Side-chain swaps in a minibinder against YcgR

The starting design was a 63-residue minibinder with five strands, set against the flagellar brake protein YcgR. Its first strand paired with a target strand, while its other strands and loops met hydrophobic patches and charged side chains. All structures here were modeled, and every effect on binding is a prediction, not a measurement.

Target sequence: MQSSPPSLGTENQHPFQVDSRREIIALMRGLKESNQFISMMISGGAEIFITTVIDVDDTNNLLVIDCAPGQLANQRMIEAPRVYFEGLLDKISIQFSSSSIQNTSIDGRPALQLAIPTSLIRLQRREYYRINTPLSNPIRCTIPLDEDTGIESVQISLVDISCGGIALLDDRKILGNEIGTIYENCKIDLPATGMINVSLQIRSTQDLILLNGKSNRRLGCQFINLSSAVLASIQRYIMKLERERNAKLAGRI

Starting design: MKQKIYLGEIEIDGVMFPAEITIYESNEPPIISIEIEQIIRIWFYRNRDGEYGVNVQELYDVR

A model of the two together, with the target as the first chain:
Amino acid sequence: MQSSPPSLGTENQHPFQVDSRREIIALMRGLKESNQFISMMISGGAEIFITTVIDVDDTNNLLVIDCAPGQLANQRMIEAPRVYFEGLLDKISIQFSSSSIQNTSIDGRPALQLAIPTSLIRLQRREYYRINTPLSNPIRCTIPLDEDTGIESVQISLVDISCGGIALLDDRKILGNEIGTIYENCKIDLPATGMINVSLQIRSTQDLILLNGKSNRRLGCQFINLSSAVLASIQRYIMKLERERNAKLAGRI
Amino acid sequence: MKQKIYLGEIEIDGVMFPAEITIYESNEPPIISIEIEQIIRIWFYRNRDGEYGVNVQELYDVR
Repeated sequence: MQSSPPSLGTENQHPFQVDSRREIIALMRGLKESNQFISMMISGGAEIFITTVIDVDDTNNLLVIDCAPGQLANQRMIEAPRVYFEGLLDKISIQFSSSSIQNTSIDGRPALQLAIPTSLIRLQRREYYRINTPLSNPIRCTIPLDEDTGIESVQISLVDISCGGIALLDDRKILGNEIGTIYENCKIDLPATGMINVSLQIRSTQDLILLNGKSNRRLGCQFINLSSAVLASIQRYIMKLERERNAKLAGRI
Repeated sequence: MKQKIYLGEIEIDGVMFPAEITIYESNEPPIISIEIEQIIRIWFYRNRDGEYGVNVQELYDVR
């Protein structure tokens, strides 16, 4: 998972922004032709509906999408000041927004229309493959905390790892969840590979529910200034996990 | 709010795989996605005629 700090210059231009109409129409047609599910979100993600692209009308500058199944849900999309969309095309995230949602009809069935976006974000969803770590007997990350907390360190369970970072389950909500917060000198004992020392930066936070019904908080963390030796250790561990998964599928464990 | 995210495991051919289940409760009926090993995402939905459908997305190319 990657985030960028604000950059100097005009309007903090996003490095993956696409402004070419020809490219945008091609991306919209790609979503239609592969029948990709697209999320549409309002109120900062408080409501999310799943839709698809039905038609791309270049001549009239319209994108037609399937409506939400309920009239109330549909009306909320139309009335929203801005609706945010995210889809996946060939493993690449396509993100855009609209304030022009209206009712329409296509082939005699209700639908929604919006103006074709004038810009969008085309972002490689992940630079590195992430592999899940065991949930039973989990790997733990020991994270030093400031003396102001009264706690010298905490152990927080991992749920996945990649060459670029880890995801942590902070069930007691001890860590600060502010995006950009850095924790230095974190220690992870990778089974059969050894102890590593890493610095972590919080990139995302997400509420989730474990199967036992307990709420939890998942923190997406990026490795900062990772040495070649530590990266090699992480790569070896990921390969070990992949081999174990493949052996498990083949019935060898 | 209108999506709930569950972290757990799913059994495929007798083998347990880590999975993330998202329920999109704002759709009627709810739409469910299951992301398995962060490699594939399977969508379960009902169309307007009440028929179930499945859609599969590859998230990572495992070869």

Binder I5 and L7 made backbone hydrogen bonds with target I209. Binder Y24, I31, W43 and Y45 covered a patch formed by target F37, I48 and I50, and binder E20 formed a salt bridge with target R218. Each variant was compared with the working design, the best found up to that point.

Y24F, in the second strand, was predicted to leave binding about the same. Either ring rested against target I48 and I50, suggesting that the hydroxyl contributed little. The starting design was retained.

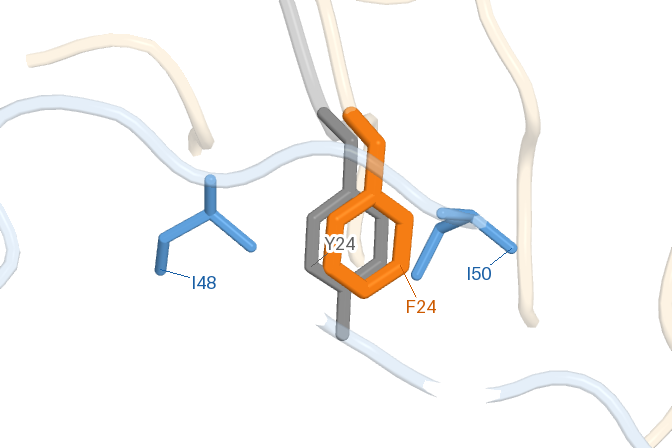
Y24F beside target I48 and I50, with the old side chain gray, the new one orange and target residues blue. Here and below, any dashes link polar atoms that lie close in one sampled model; only those that persist from model to model count as bonds in the text.

The loop swap S26M was computed to be neutral. Methionine preserved serine's contact with target F49 and also reached target E47, but the wider contact brought no evident advantage, and serine stayed.

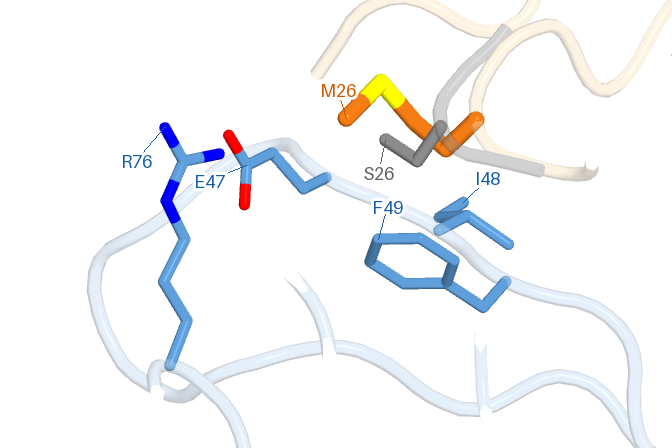
S26M with target E47, I48, F49 and R76.

In the fourth strand, I39K was predicted to be harmless, though no improvement. Both residues lay against target Y129, where lysine's hydrocarbon stem could plausibly stand in for isoleucine. The swap was not kept.

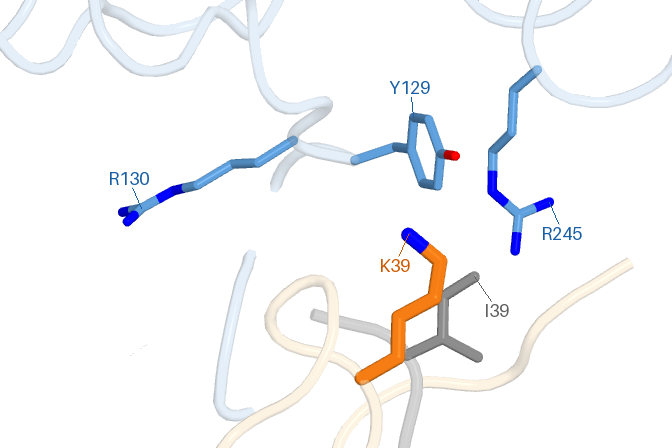
I39K with target Y129, R130 and R245.

P18N, in the second strand, was predicted to boost binding greatly. Proline had touched only target N132. Asparagine held that contact, reached target L135 and hydrogen-bonded to the backbone of target T133. Binder L7 and E9 also gained hydrogen bonds, to target L211 and S136 respectively, although binder Q38 lost its own. Proline cannot donate a hydrogen bond and restricts the backbone, so a small polar replacement may have let this region settle more closely. The variant became the working design.

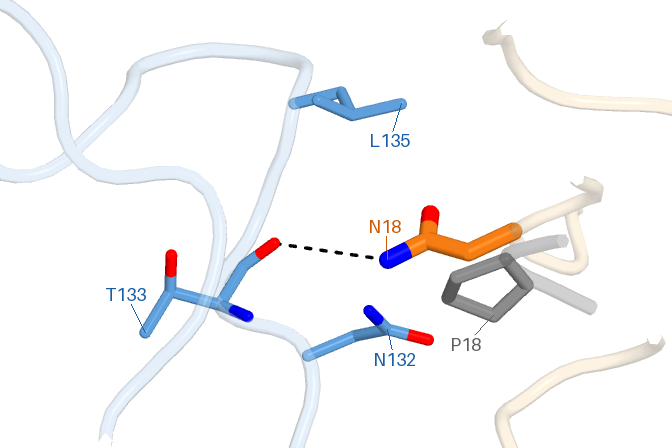
P18N with target N132, T133 and L135.

E20K, farther along that strand, was computed to be highly unfavorable. The salt bridge to target R218 disappeared, and lysine found no lasting partner. Reversing the charge probably turned an attraction into a repulsion.

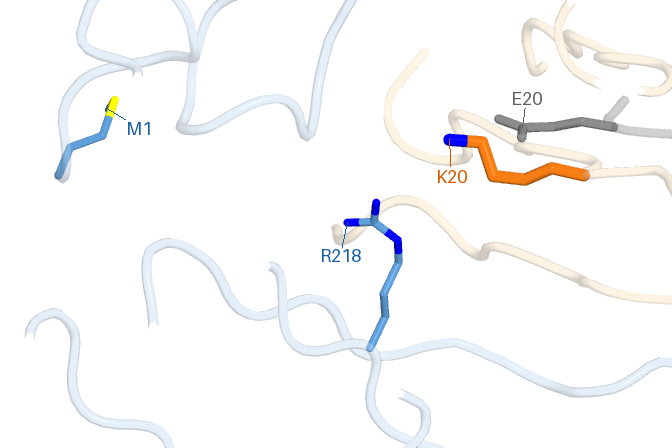
E20K with target M1 and R218.

The variant carrying R41L, in the fourth strand, was expected to be a weaker binder. Arginine had only grazed target L88, and leucine made no consistent contact with the target, so the local contacts did not explain the decline.

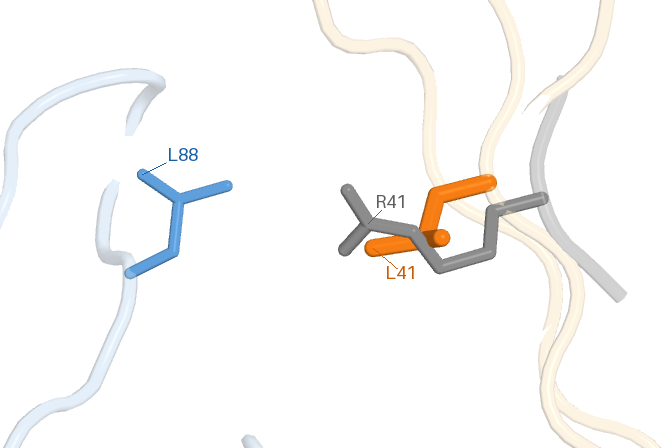
R41L with target L88.

W43V, also in the fourth strand, was predicted to diminish binding sharply. Tryptophan had spanned target F37 and I50, whereas valine met only F37. A small branched side chain was probably a poor substitute for a broad aromatic face against the target's phenylalanine.

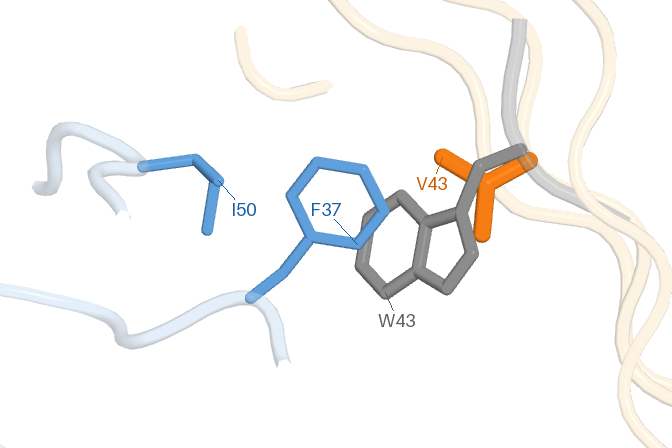
W43V with target F37 and I50.

E20L was predicted to be very harmful. The variant could not be placed reliably on the target, leaving its contacts unknown. Leucine is close to glutamate in size but uncharged, so it could not have preserved the salt bridge with target R218.

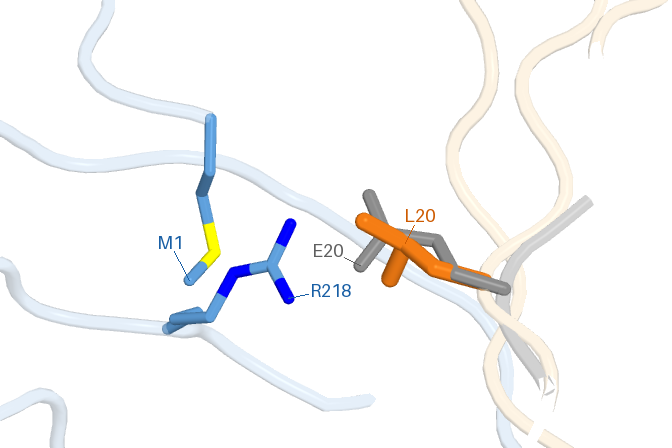
E20L laid onto the earlier design's pose, with target M1 and R218.

With N18H, the design was expected to be a much weaker binder. Histidine retained asparagine's contacts with target N132, T133 and L135 and added target V159. However, the binder shifted, and its M16 lost a backbone hydrogen bond to target K248. The bulkier ring may have been accommodated at the expense of the wider fit.

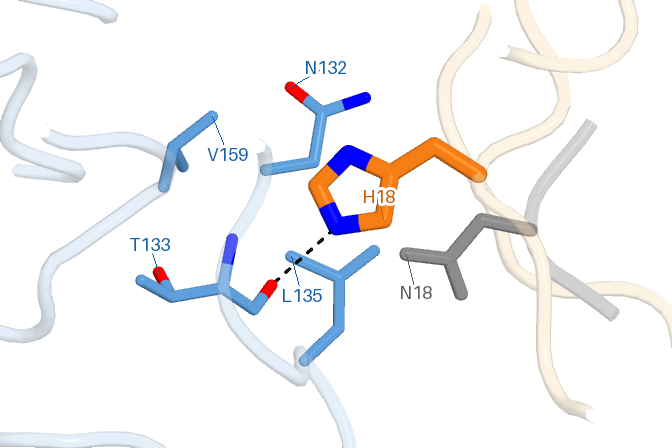
N18H with target N132, T133, L135 and V159.

The loop swap N27Y was computed to be favorable. Like asparagine, tyrosine touched target I50 and hydrogen-bonded to its backbone, but it also lay against target P69, a contact binder E28 gave up. The binder's N-terminus gained hydrogen bonds to target A46 and E47. Aromatic rings often stack well on proline, which may explain part of the gain. Y27 joined N18 in the working design.

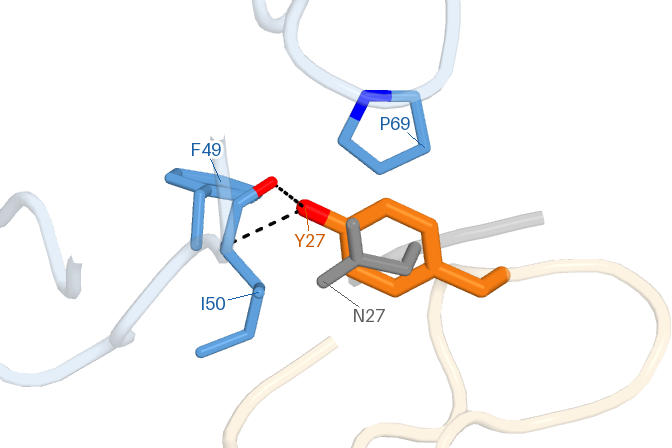
N27Y with target F49, I50 and P69.

Y24F, repeated on this background, was predicted to make little difference. Packing against target I48 and I50 persisted, and new contacts between binder F17 and the target's C-terminus brought no clear benefit. Tyrosine stayed.

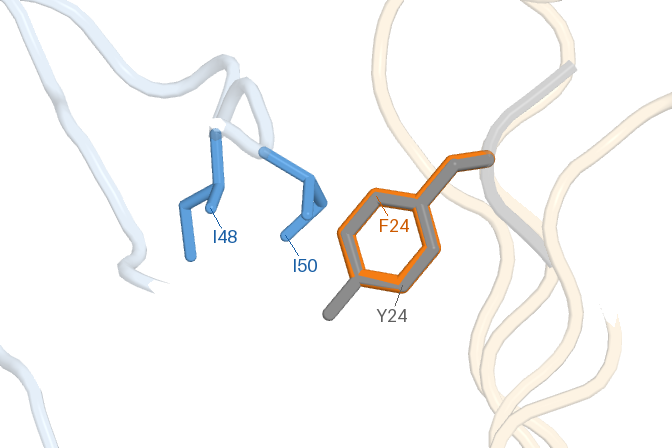
Y24F with target I48 and I50.

Q38I, in the loop before the fourth strand, was predicted to diminish binding. Glutamine had touched target R130 and N132 and, in this working design, hydrogen-bonded to target N132 and D160. Isoleucine leaned on target Y129 and R130 without those bonds, and its nonpolar contact apparently did not repay their loss.

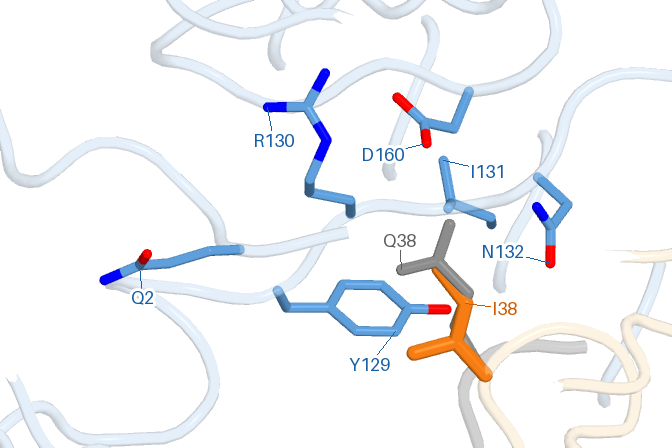
Q38I with target Q2, Y129, R130, I131, N132 and D160.

The neighboring swap E37D was computed to be strongly unfavorable. Aspartate maintained the salt bridge with target K248 but lost glutamate's packing against target R245. The two acids differ by one methylene group, which suggests that reach mattered here as well as charge.

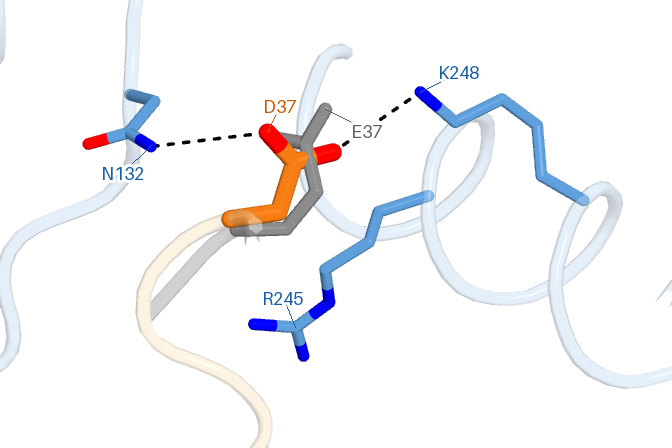
E37D with target N132, R245 and K248.

S26E was expected to give a far weaker binder. Serine by now hydrogen-bonded to target E47 and touched target P69. Glutamate kept the proline contact but replaced the hydrogen bond with a negative charge close to that of E47. Since methionine had been tolerated on the starting background, repulsion seemed a likelier cause than size.

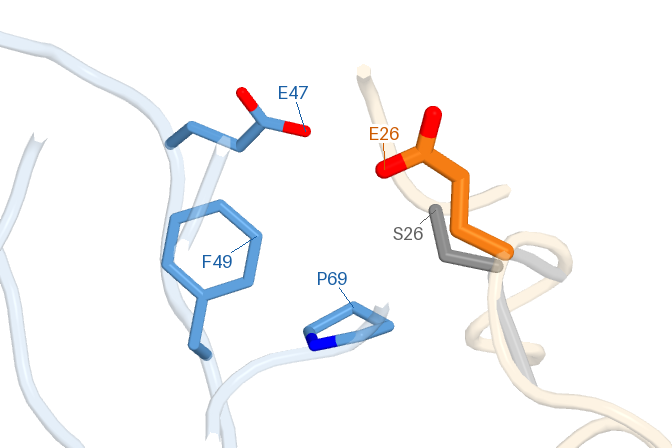
S26E with target E47, F49 and P69.

E20Y was predicted to diminish binding severely. Tyrosine made no stable contact with the target, and the binder moved from its earlier position. Basic, aliphatic and aromatic replacements had all fared badly, pointing to the lost salt bridge with target R218 as the common cause.

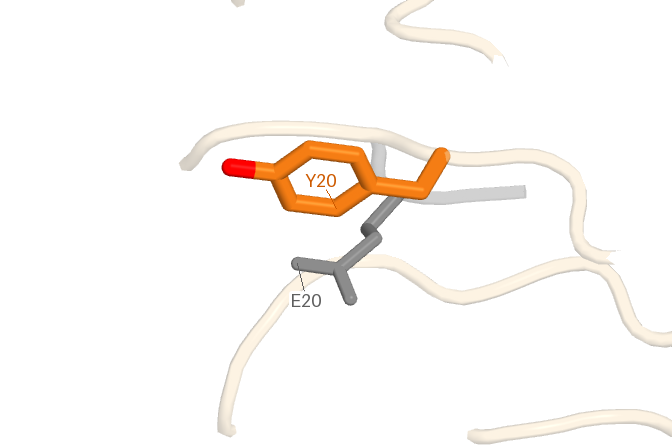
E20Y with the old binder laid onto the new pose and no target residue near enough to draw.

I39K, now made alongside N18 and Y27, was predicted to be very harmful. Binder I39 had come to rest against target R245 and L249 instead of Y129. Lysine lost the L249 contact and brought its positive charge close to R245. These altered surroundings probably explain why a previously neutral swap had become costly.

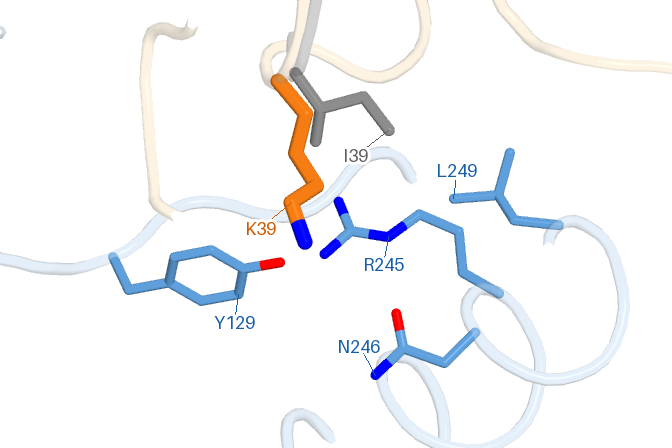
I39K with target Y129, R245, N246 and L249.

W43Y was predicted to be helpful. Tyrosine stayed against target F37 while giving up target I50, and the binder's fifth strand gained hydrogen bonds: N55 and Q57 to the backbone of target F37, and V56 to target Q36. Valine had also lost I50, so that loss alone could not explain both outcomes. A smaller aromatic ring may have preserved the packing on F37 while letting the adjacent strand approach. The swap was kept.

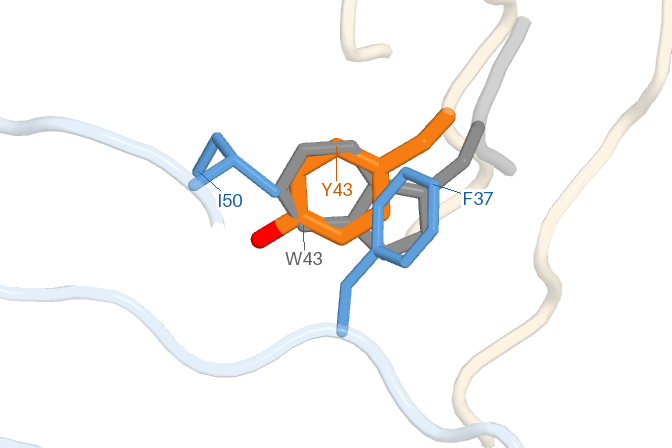
W43Y with target F37 and I50.

The best design overall combined P18N, N27Y and W43Y. It was expected to be a much stronger binder than the starting design, and its interface was modeled with confidence.

Final design: MKQKIYLGEIEIDGVMFNAEITIYESYEPPIISIEIEQIIRIYFYRNRDGEYGVNVQELYDVR

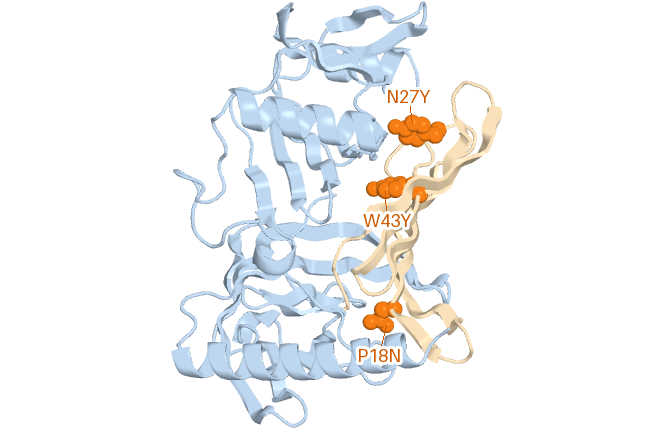
The final complex, with the target pale blue, the binder pale orange and side chains that differ from the start as orange spheres.

Against YcgR, the predictions favored a binder whose first strand paired with target I209 and L211, supported by closely matched side chains. Binder position 18 did best with a compact asparagine bonding to the backbone of target T133. Position 20 called for glutamate opposite target R218, and position 37 for a glutamate long enough to meet both target R245 and K248. Tyrosines were preferred at binder positions 27 and 43, against target P69 and F37 respectively. Binder position 38 favored a hydrogen-bonding glutamine and 39 a hydrophobic isoleucine, while 24 accepted either tyrosine or phenylalanine, and 41 preferred arginine to leucine for unclear reasons.

The predictions argued against removing the binder's acid at 20, shortening it at 37, placing proline or histidine at 18, or giving up the aromatic ring at 43. They also disfavored like charges facing target E47 or R245, and showed that a swap tolerated on one background needed checking again once its neighbors had changed.